# A three-helix minibinder against the DBB domain of mouse B-cell scaffold protein with ankyrin repeats

Our target is the DBB domain of the mouse B-cell scaffold protein with ankyrin repeats, an adaptor in B-cell signaling. Its site has two parts: a patch of strands and loops, and a helical stretch near the C terminus where hydrophobic side chains lie among charged ones.

Here is the target: VLPGEIPCEKPGEIFILLKDELIGEILEVEFISTNKRLRARPARWNKSVWHMKAADFPAGSVTVNIHCDGIIKATTEIKYCSAAKATESPFRVSDPGKSLCQKSIEELDNVLASIFKREIPYYEFKHL

And here is our starting binder, 74 residues long: STERLRRVQRTIIELLVTIEELIRAVKRGGKGNRRRMMYLFRRKRRKSRWLNRIMSERDREELAELVKLVIDNN

Backbone model:
């Protein structure tokens, strides 16, 4: 689920990623917290990506069970943040995992640039 | 604060829409699309860079996978 942290007040859109391609079926997701459960059907974005407006939940961790045809395909977690909790704990990661993420994004930028360059090879030399 | 979280969610949507528009522009081709493709590519780079500065490592990994899936499925 992306993003993994969303606000409690007016939560926005979330994206549900499934690595396996699902054939033409409706995805159901179940949100489970300590005292609240909701089921929803996200809209399909493409073959592997769904999206939906997140439901309101109290601050805390919420388990997300992803079902296809009555079978749980994945389980993940989303954190609902209040304004107070959002500022409470900035001290989290001391490890610069940033370098790995930056490499992945550069690879994706290169793929898009390749697609762009194949379509207009003459302008590749002019805009570099 | 929660405003930052809302900006992240909005920016993810804007990024995906931009990538899909870029892919469509590339498929259409033609000289009239070159300026649009450059604009869309720059917009995509700005939005992805902003997200990477702000997001957690877990979210950055998920974002990379999301972008890959969008490119691969269009």
């Amino acid at each position: 689920v992306l993003p993994g942290e969303i606000p409690c007040e007016k939560p926005g859109e979330i994206f549900i990623l499934l690595k396996d391609e699902l054939i033409g079926e409706i995805l159901e997701v179940e949100f489970i917290s300590t005292n609240k459960r909701l089921r929803a059907r996200p809209a399909r974005w493409n073959k592997s990506v769904w999206h939906m407006k997140a439901a309101d939940f109290p601050a805390g961790s919420v388990t997300v069970n992803i079902h296809c045809d009555g079978i749980i395909k994945a389980t993940t977690e989303i954190k609902y943040c209040s304004a107070a909790k959002a500022t409470e704990s900035p001290f989290r990661v001391s490890d610069p995992g940033k370098s790995l993420c930056q490499k992945s994004i550069e690879e994706l930028d290169n793929v898009l640039a390749s697609i762009f360059k194949r379509e207009i090879p003459y302008y590749e030399f002019k805009h570099l | 604060s929660t405003e930052r979280l809302r900006r992240v969610q909005r920016t993810i949507i804007e990024l995906l829409v931009t990538i899909e528009e870029l892919i469509r522009a590339v498929k259409r081709g033609g000289k009239g699309n070159r300026r649009r493709m450059m604009y869309l590519f720059r917009r995509k780079r700005r939005k992805s860079r902003w997200l990477n500065r702000i997001m957690s490592e877990r979210d950055r990994e998920e974002l990379a996978e999301l972008v890959k899936l969008v490119i691969d499925n269009n």

The structures we discuss are computed, and every verdict on binding is a prediction from a modeled interface, with nothing measured. Each candidate makes changes to the best binder so far, the current lead, and is compared with it.

1. We begin with A64I in helix 3, where the alanine only grazes target L108. Predicted binding is essentially unchanged, and the start remains the current lead. The isoleucine rests against target E107 and L108, but the pose shifts and binder R58 loses its hydrogen bond to target T76, so gains and losses may cancel.

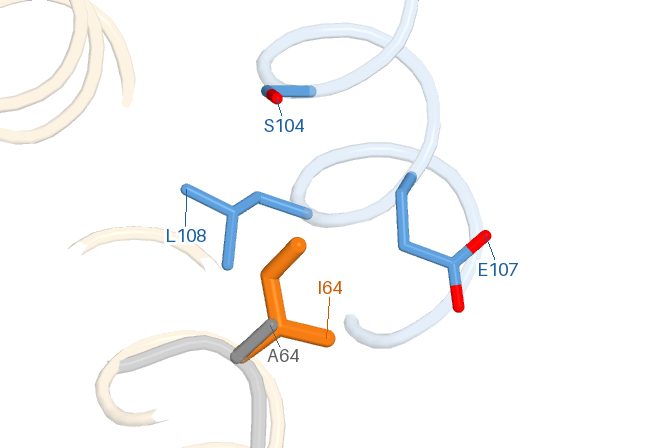
A64I beside target S104, E107 and L108, with the old side chain gray, the new one orange and target residues blue. In every panel, a dashed line is a polar contact in that particular model; the text goes by what most predictions agree on, which may be fewer bonds.

2. Next comes N52V, replacing a helix 2 asparagine that touches target I105. This reduces predicted binding. The valine meets target S104, I105 and L108, yet the binder moves and its Q9 loses a hydrogen bond to the backbone of target G12. Such distant losses may outweigh the local packing.

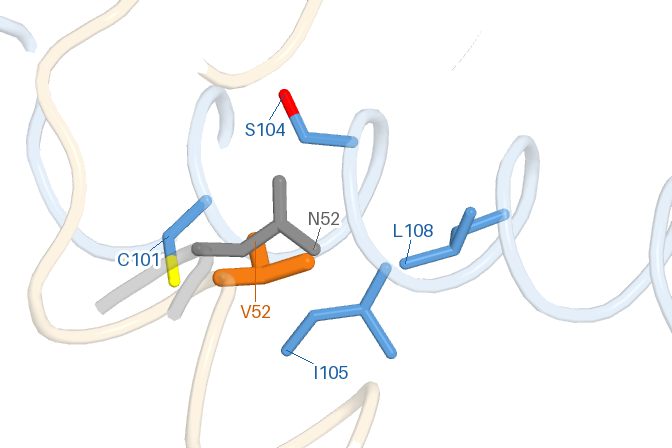
N52V with target C101, S104, I105 and L108.

3. I71V shortens a helix 3 side chain lying against target L112. We see no real change in predicted binding. In a shifted pose, valine keeps that contact and adds target I115, suggesting that either branched hydrophobic residue serves here.

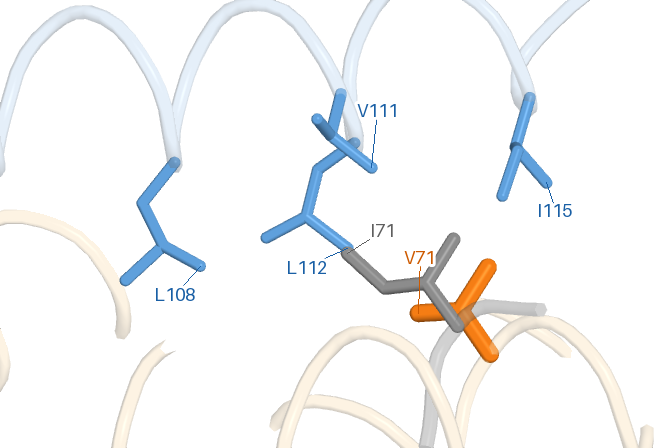
I71V among target L108, V111, L112 and I115.

4. Now consider V70W, at a helix 3 valine that brushes target W45 and N46. Predicted binding is greatly reduced. The binder can no longer be placed reliably, so we can only infer that tryptophan is too bulky for this spot.

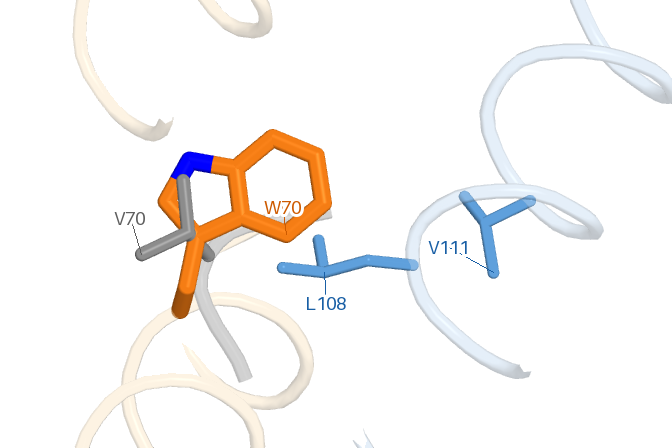
V70W near target L108 and V111, with the old binder laid onto the new pose.

5. R60Q removes a positive charge from helix 3, where the arginine contacts target C101. Predicted binding stays about level. The pose shifts and glutamine only skims target L100, C101 and S104, so the arginine's contact seems dispensable.

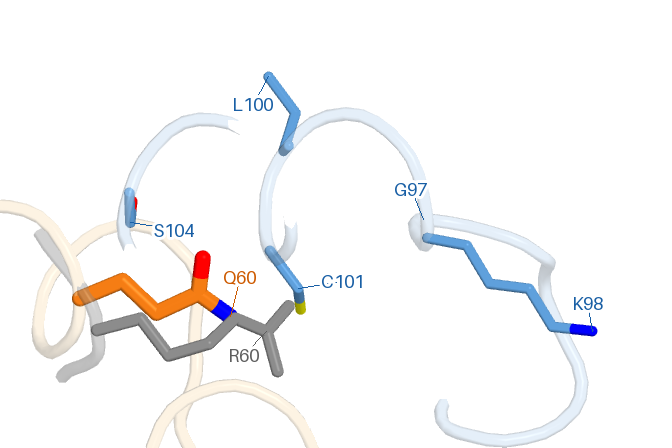
R60Q facing target L100, C101 and S104.

6. With E62F, an aromatic ring replaces a helix 3 glutamate resting on target L2. The result is a large reduction in predicted binding, with no trustworthy pose to inspect. A neighboring leucine apparently does not guarantee room for a rigid ring.

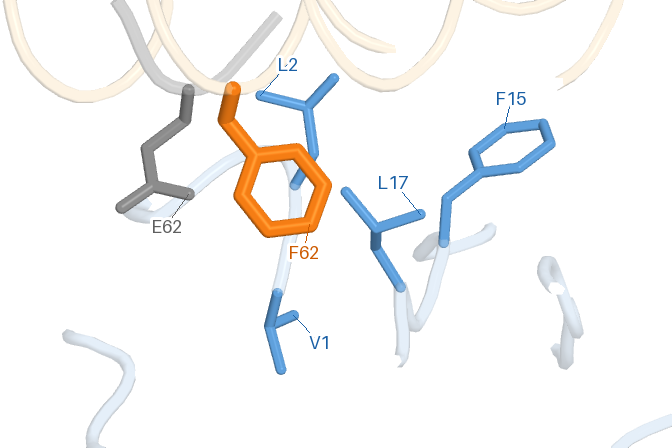
E62F with target V1, L2, F15 and L17.

7. In helix 2, M38I changes a methionine that lies against target F116. Predicted binding is sharply reduced, and the binder's placement becomes uncertain. Isoleucine branches close to the backbone and may not fit where flexible methionine does.

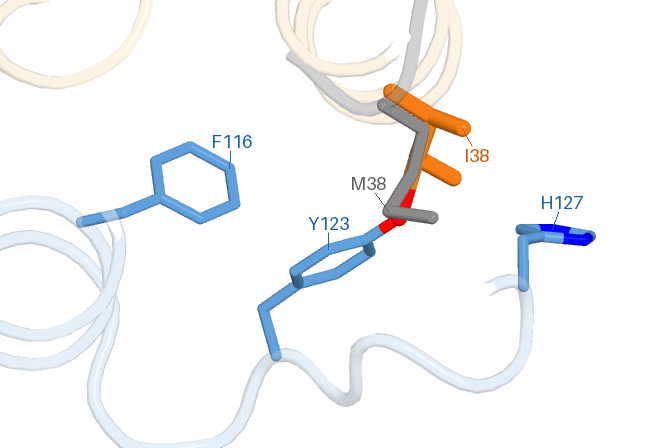
M38I near target F116, Y123 and H127.

8. Turning to helix 1, L16F enlarges a leucine that touches target F15 and W45. Here predicted binding is reduced. No dependable pose emerges, though a plausible reading is that a third ring crowds those two aromatic residues.

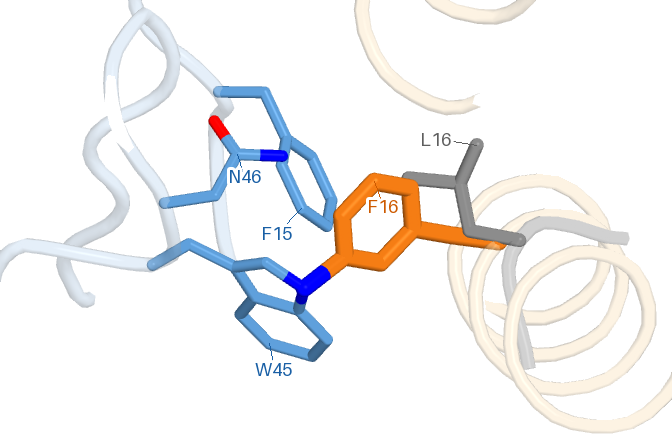
L16F beside target F15, W45 and N46.

9. V17R/N52V/A64I makes one change in each helix. Binder V17 and A64 lightly touch target W45 and L108, respectively, while binder N52 contacts target I105. Predicted binding is improved, and this becomes the current lead. The arginine still only grazes target W45, the valine meets target C101, S104 and I105, and the isoleucine meets target S104, E107 and L108. The pose shifts, bringing binder I19, I23 and V26 onto target L112, I115 and F116. Recall that N52V alone is unfavorable and A64I alone is neutral. The changes may cooperate, but without V17R on its own we cannot assign credit.

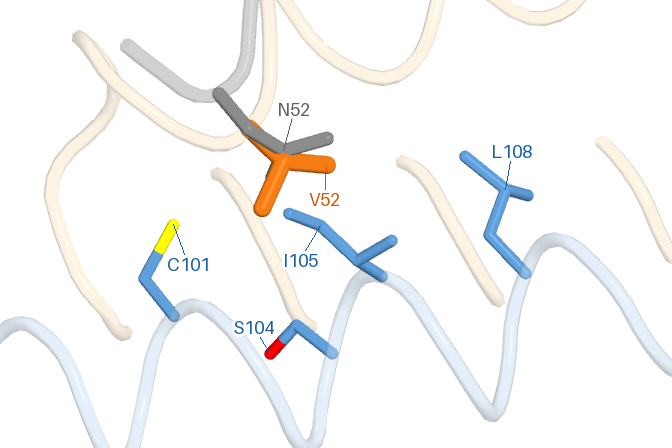
N52V, from the combined candidate, with target C101, S104, I105 and L108.

10. I54N puts a polar residue in helix 2, where isoleucine makes faint contact with target F91. Predicted binding is slightly improved, so we carry the change forward. Asparagine has no consistent target partner, although binder K27 now reaches target E119. The contacts do not clearly explain the gain.

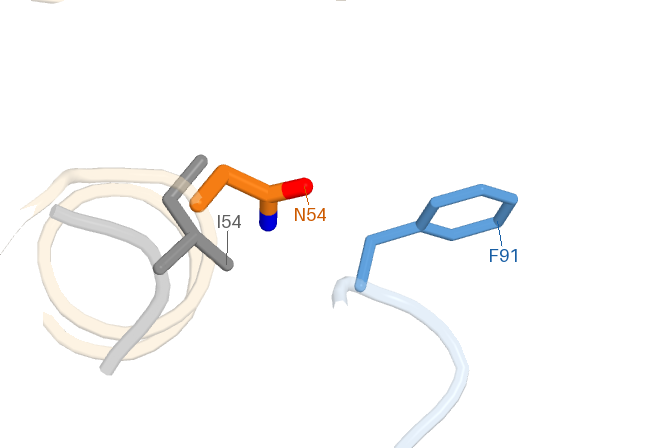
I54N with target F91.

11. V26Y replaces a helix 1 valine sitting against target F116 and E119. A small improvement in predicted binding makes this the current lead. Tyrosine keeps only the contact with target E119, which binder K27 gives up. The ring may cover this edge better, but the contacts do not establish that.

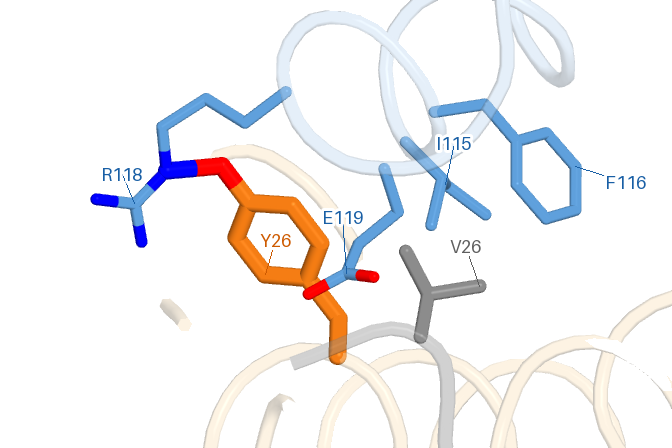
V26Y alongside target I115, F116, R118 and E119.

12. E62R reverses the charge of the helix 3 glutamate next to target L2. Predicted binding is reduced, even though arginine keeps that contact and adds a hydrogen bond to the backbone of target V1. Taken with E62F, this suggests a preference for glutamate's smaller size or negative charge.

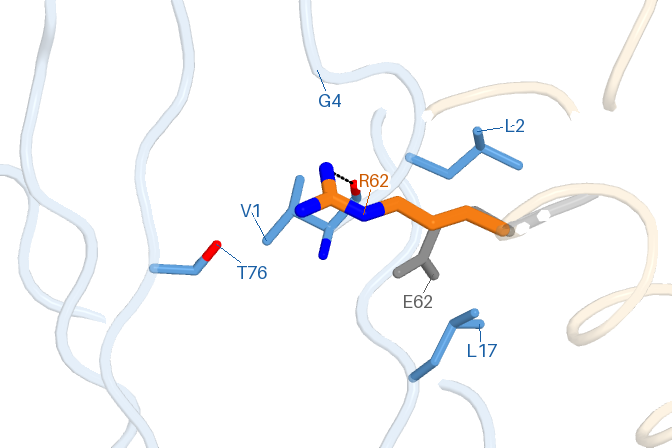
E62R with target V1, L2, G4, L17 and T76.

13. V70Q introduces an amide where the helix 3 valine skirts target W45 and N46. Predicted binding holds steady, and we keep valine. Glutamine forms a hydrogen bond to target W45 while binder E20 loses its own, so one bond probably just substitutes for another.

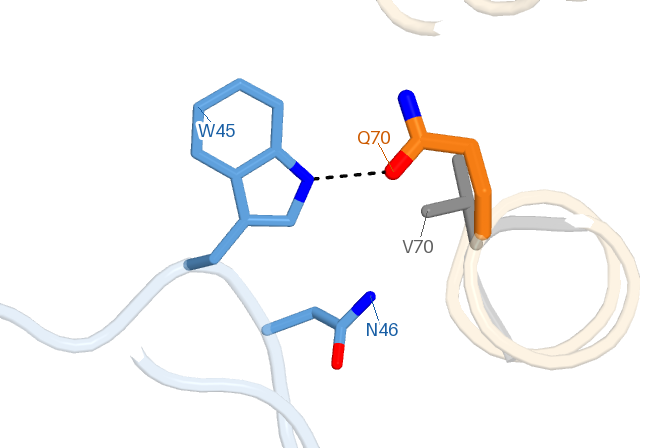
V70Q beside target W45 and N46.

14. V70S puts a small hydroxyl side chain in place of that same valine, at the fringe of target W45 and N46. Predicted binding is about unchanged, and the current lead stands. Serine scarcely reaches target N46. This position seems to tolerate small or flexible residues, though not tryptophan's bulk.

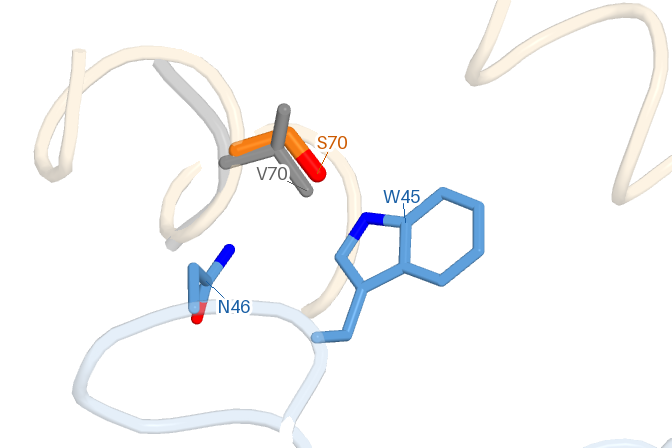
V70S beside target W45 and N46.

15. We return to R60Q, now with the arginine touching both C101 and S104 of the target. There is little difference in predicted binding, so arginine stays. Glutamine loses target C101 but hydrogen-bonds to target S104, plausibly an even trade.

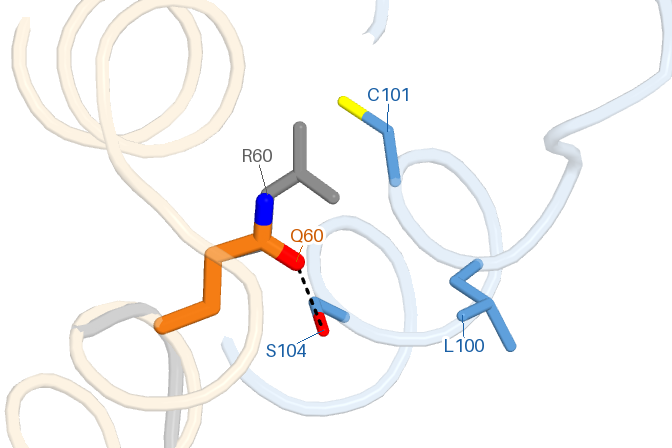
R60Q with target L100, C101 and S104.

16. K44A trims a helix 2 lysine that lies against target L112. Predicted binding is greatly improved, and the change joins the current lead. Alanine preserves the contact, while binder R45 goes from a salt bridge with target D109 to simple packing, and binder Y26 reaches target I115. The lysine's own salt bridge to target D109, present at the start, is already absent before this change. Removing a long, charged side chain beside a leucine may therefore let the helices settle together.

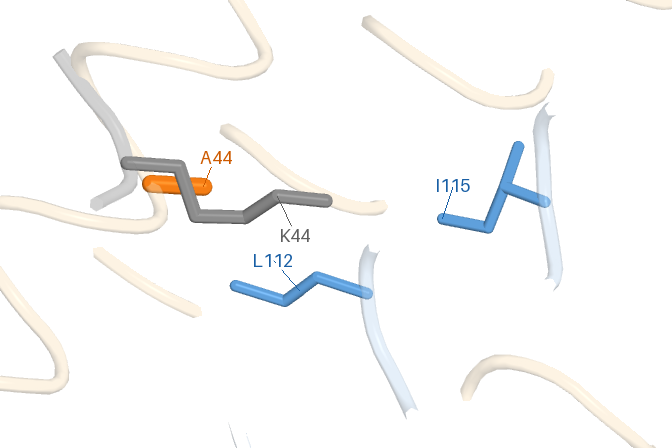
K44A facing target L112 and I115.

17. R58W replaces a helix 3 arginine that hydrogen-bonds to target T76 and the backbone of target V1. Predicted binding is effectively unchanged, and we retain arginine. Tryptophan loses both bonds and merely brushes target V1, but a new salt bridge between binder R4 and target E88 may compensate.

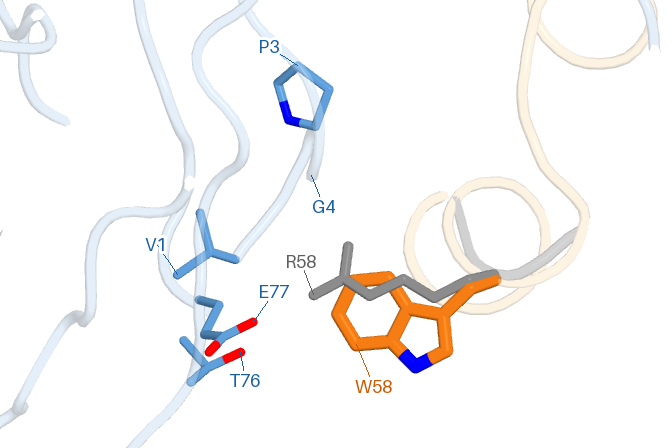
R58W with target V1, P3, G4, T76 and E77.

Our best design overall is candidate 16, which carries V17R/V26Y/K44A/N52V/I54N/A64I. Its interface is modeled with confidence, and its predicted binding is greatly improved over the start.

Here is its sequence: STERLRRVQRTIIELLRTIEELIRAYKRGGKGNRRRMMYLFRRARRKSRWLVRNMSERDREELIELVKLVIDNN

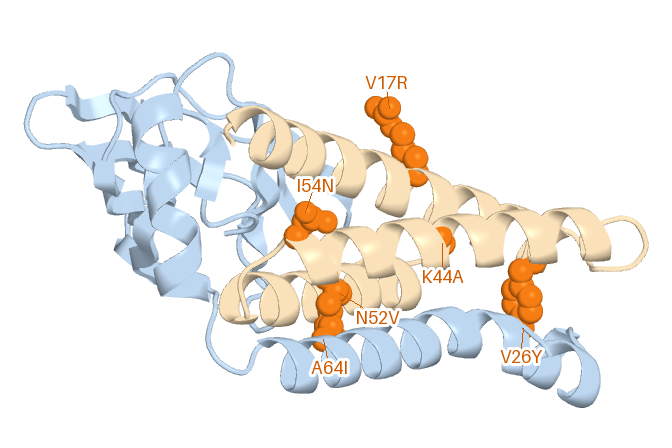
The whole final complex, with the target pale blue, the binder pale orange and side chains that differ from the start as orange spheres.

So what does this target want? On its strands and loops, the predictions favor aliphatic side chains: binder I12, I13, L16, L63, L66 and L69 together cover target L2, F15, L17, W45 and V49. Binder R6, Q9, E20, D59 and N73 add hydrogen bonds around that patch. Of these positions only 16 is varied, and it prefers leucine to phenylalanine. Nearby, binder position 62 does best with glutamate.

Along the target's helical stretch, the predictions favor broad hydrophobic coverage of its I105, L108, L112, I115 and F116. Binder I19, L22, I23, M37, F41 and I71 supply much of it, bordered by salt bridges from binder R49 to target D109 and binder K68 to target E107. The clearest gain comes from a small, uncharged side chain at binder position 44, with slight gains from tyrosine at 26 and asparagine at 54. Binder R17, V52 and I64 are supported only as a set.

The predictions argue against aromatic bulk at binder positions 16, 62 and 70, arginine at 62, isoleucine in place of methionine at 38, and N52V alone. They also give us little reason to chase a single extra hydrogen bond, since those gained at binder positions 60, 62 and 70 bring no improvement in predicted binding.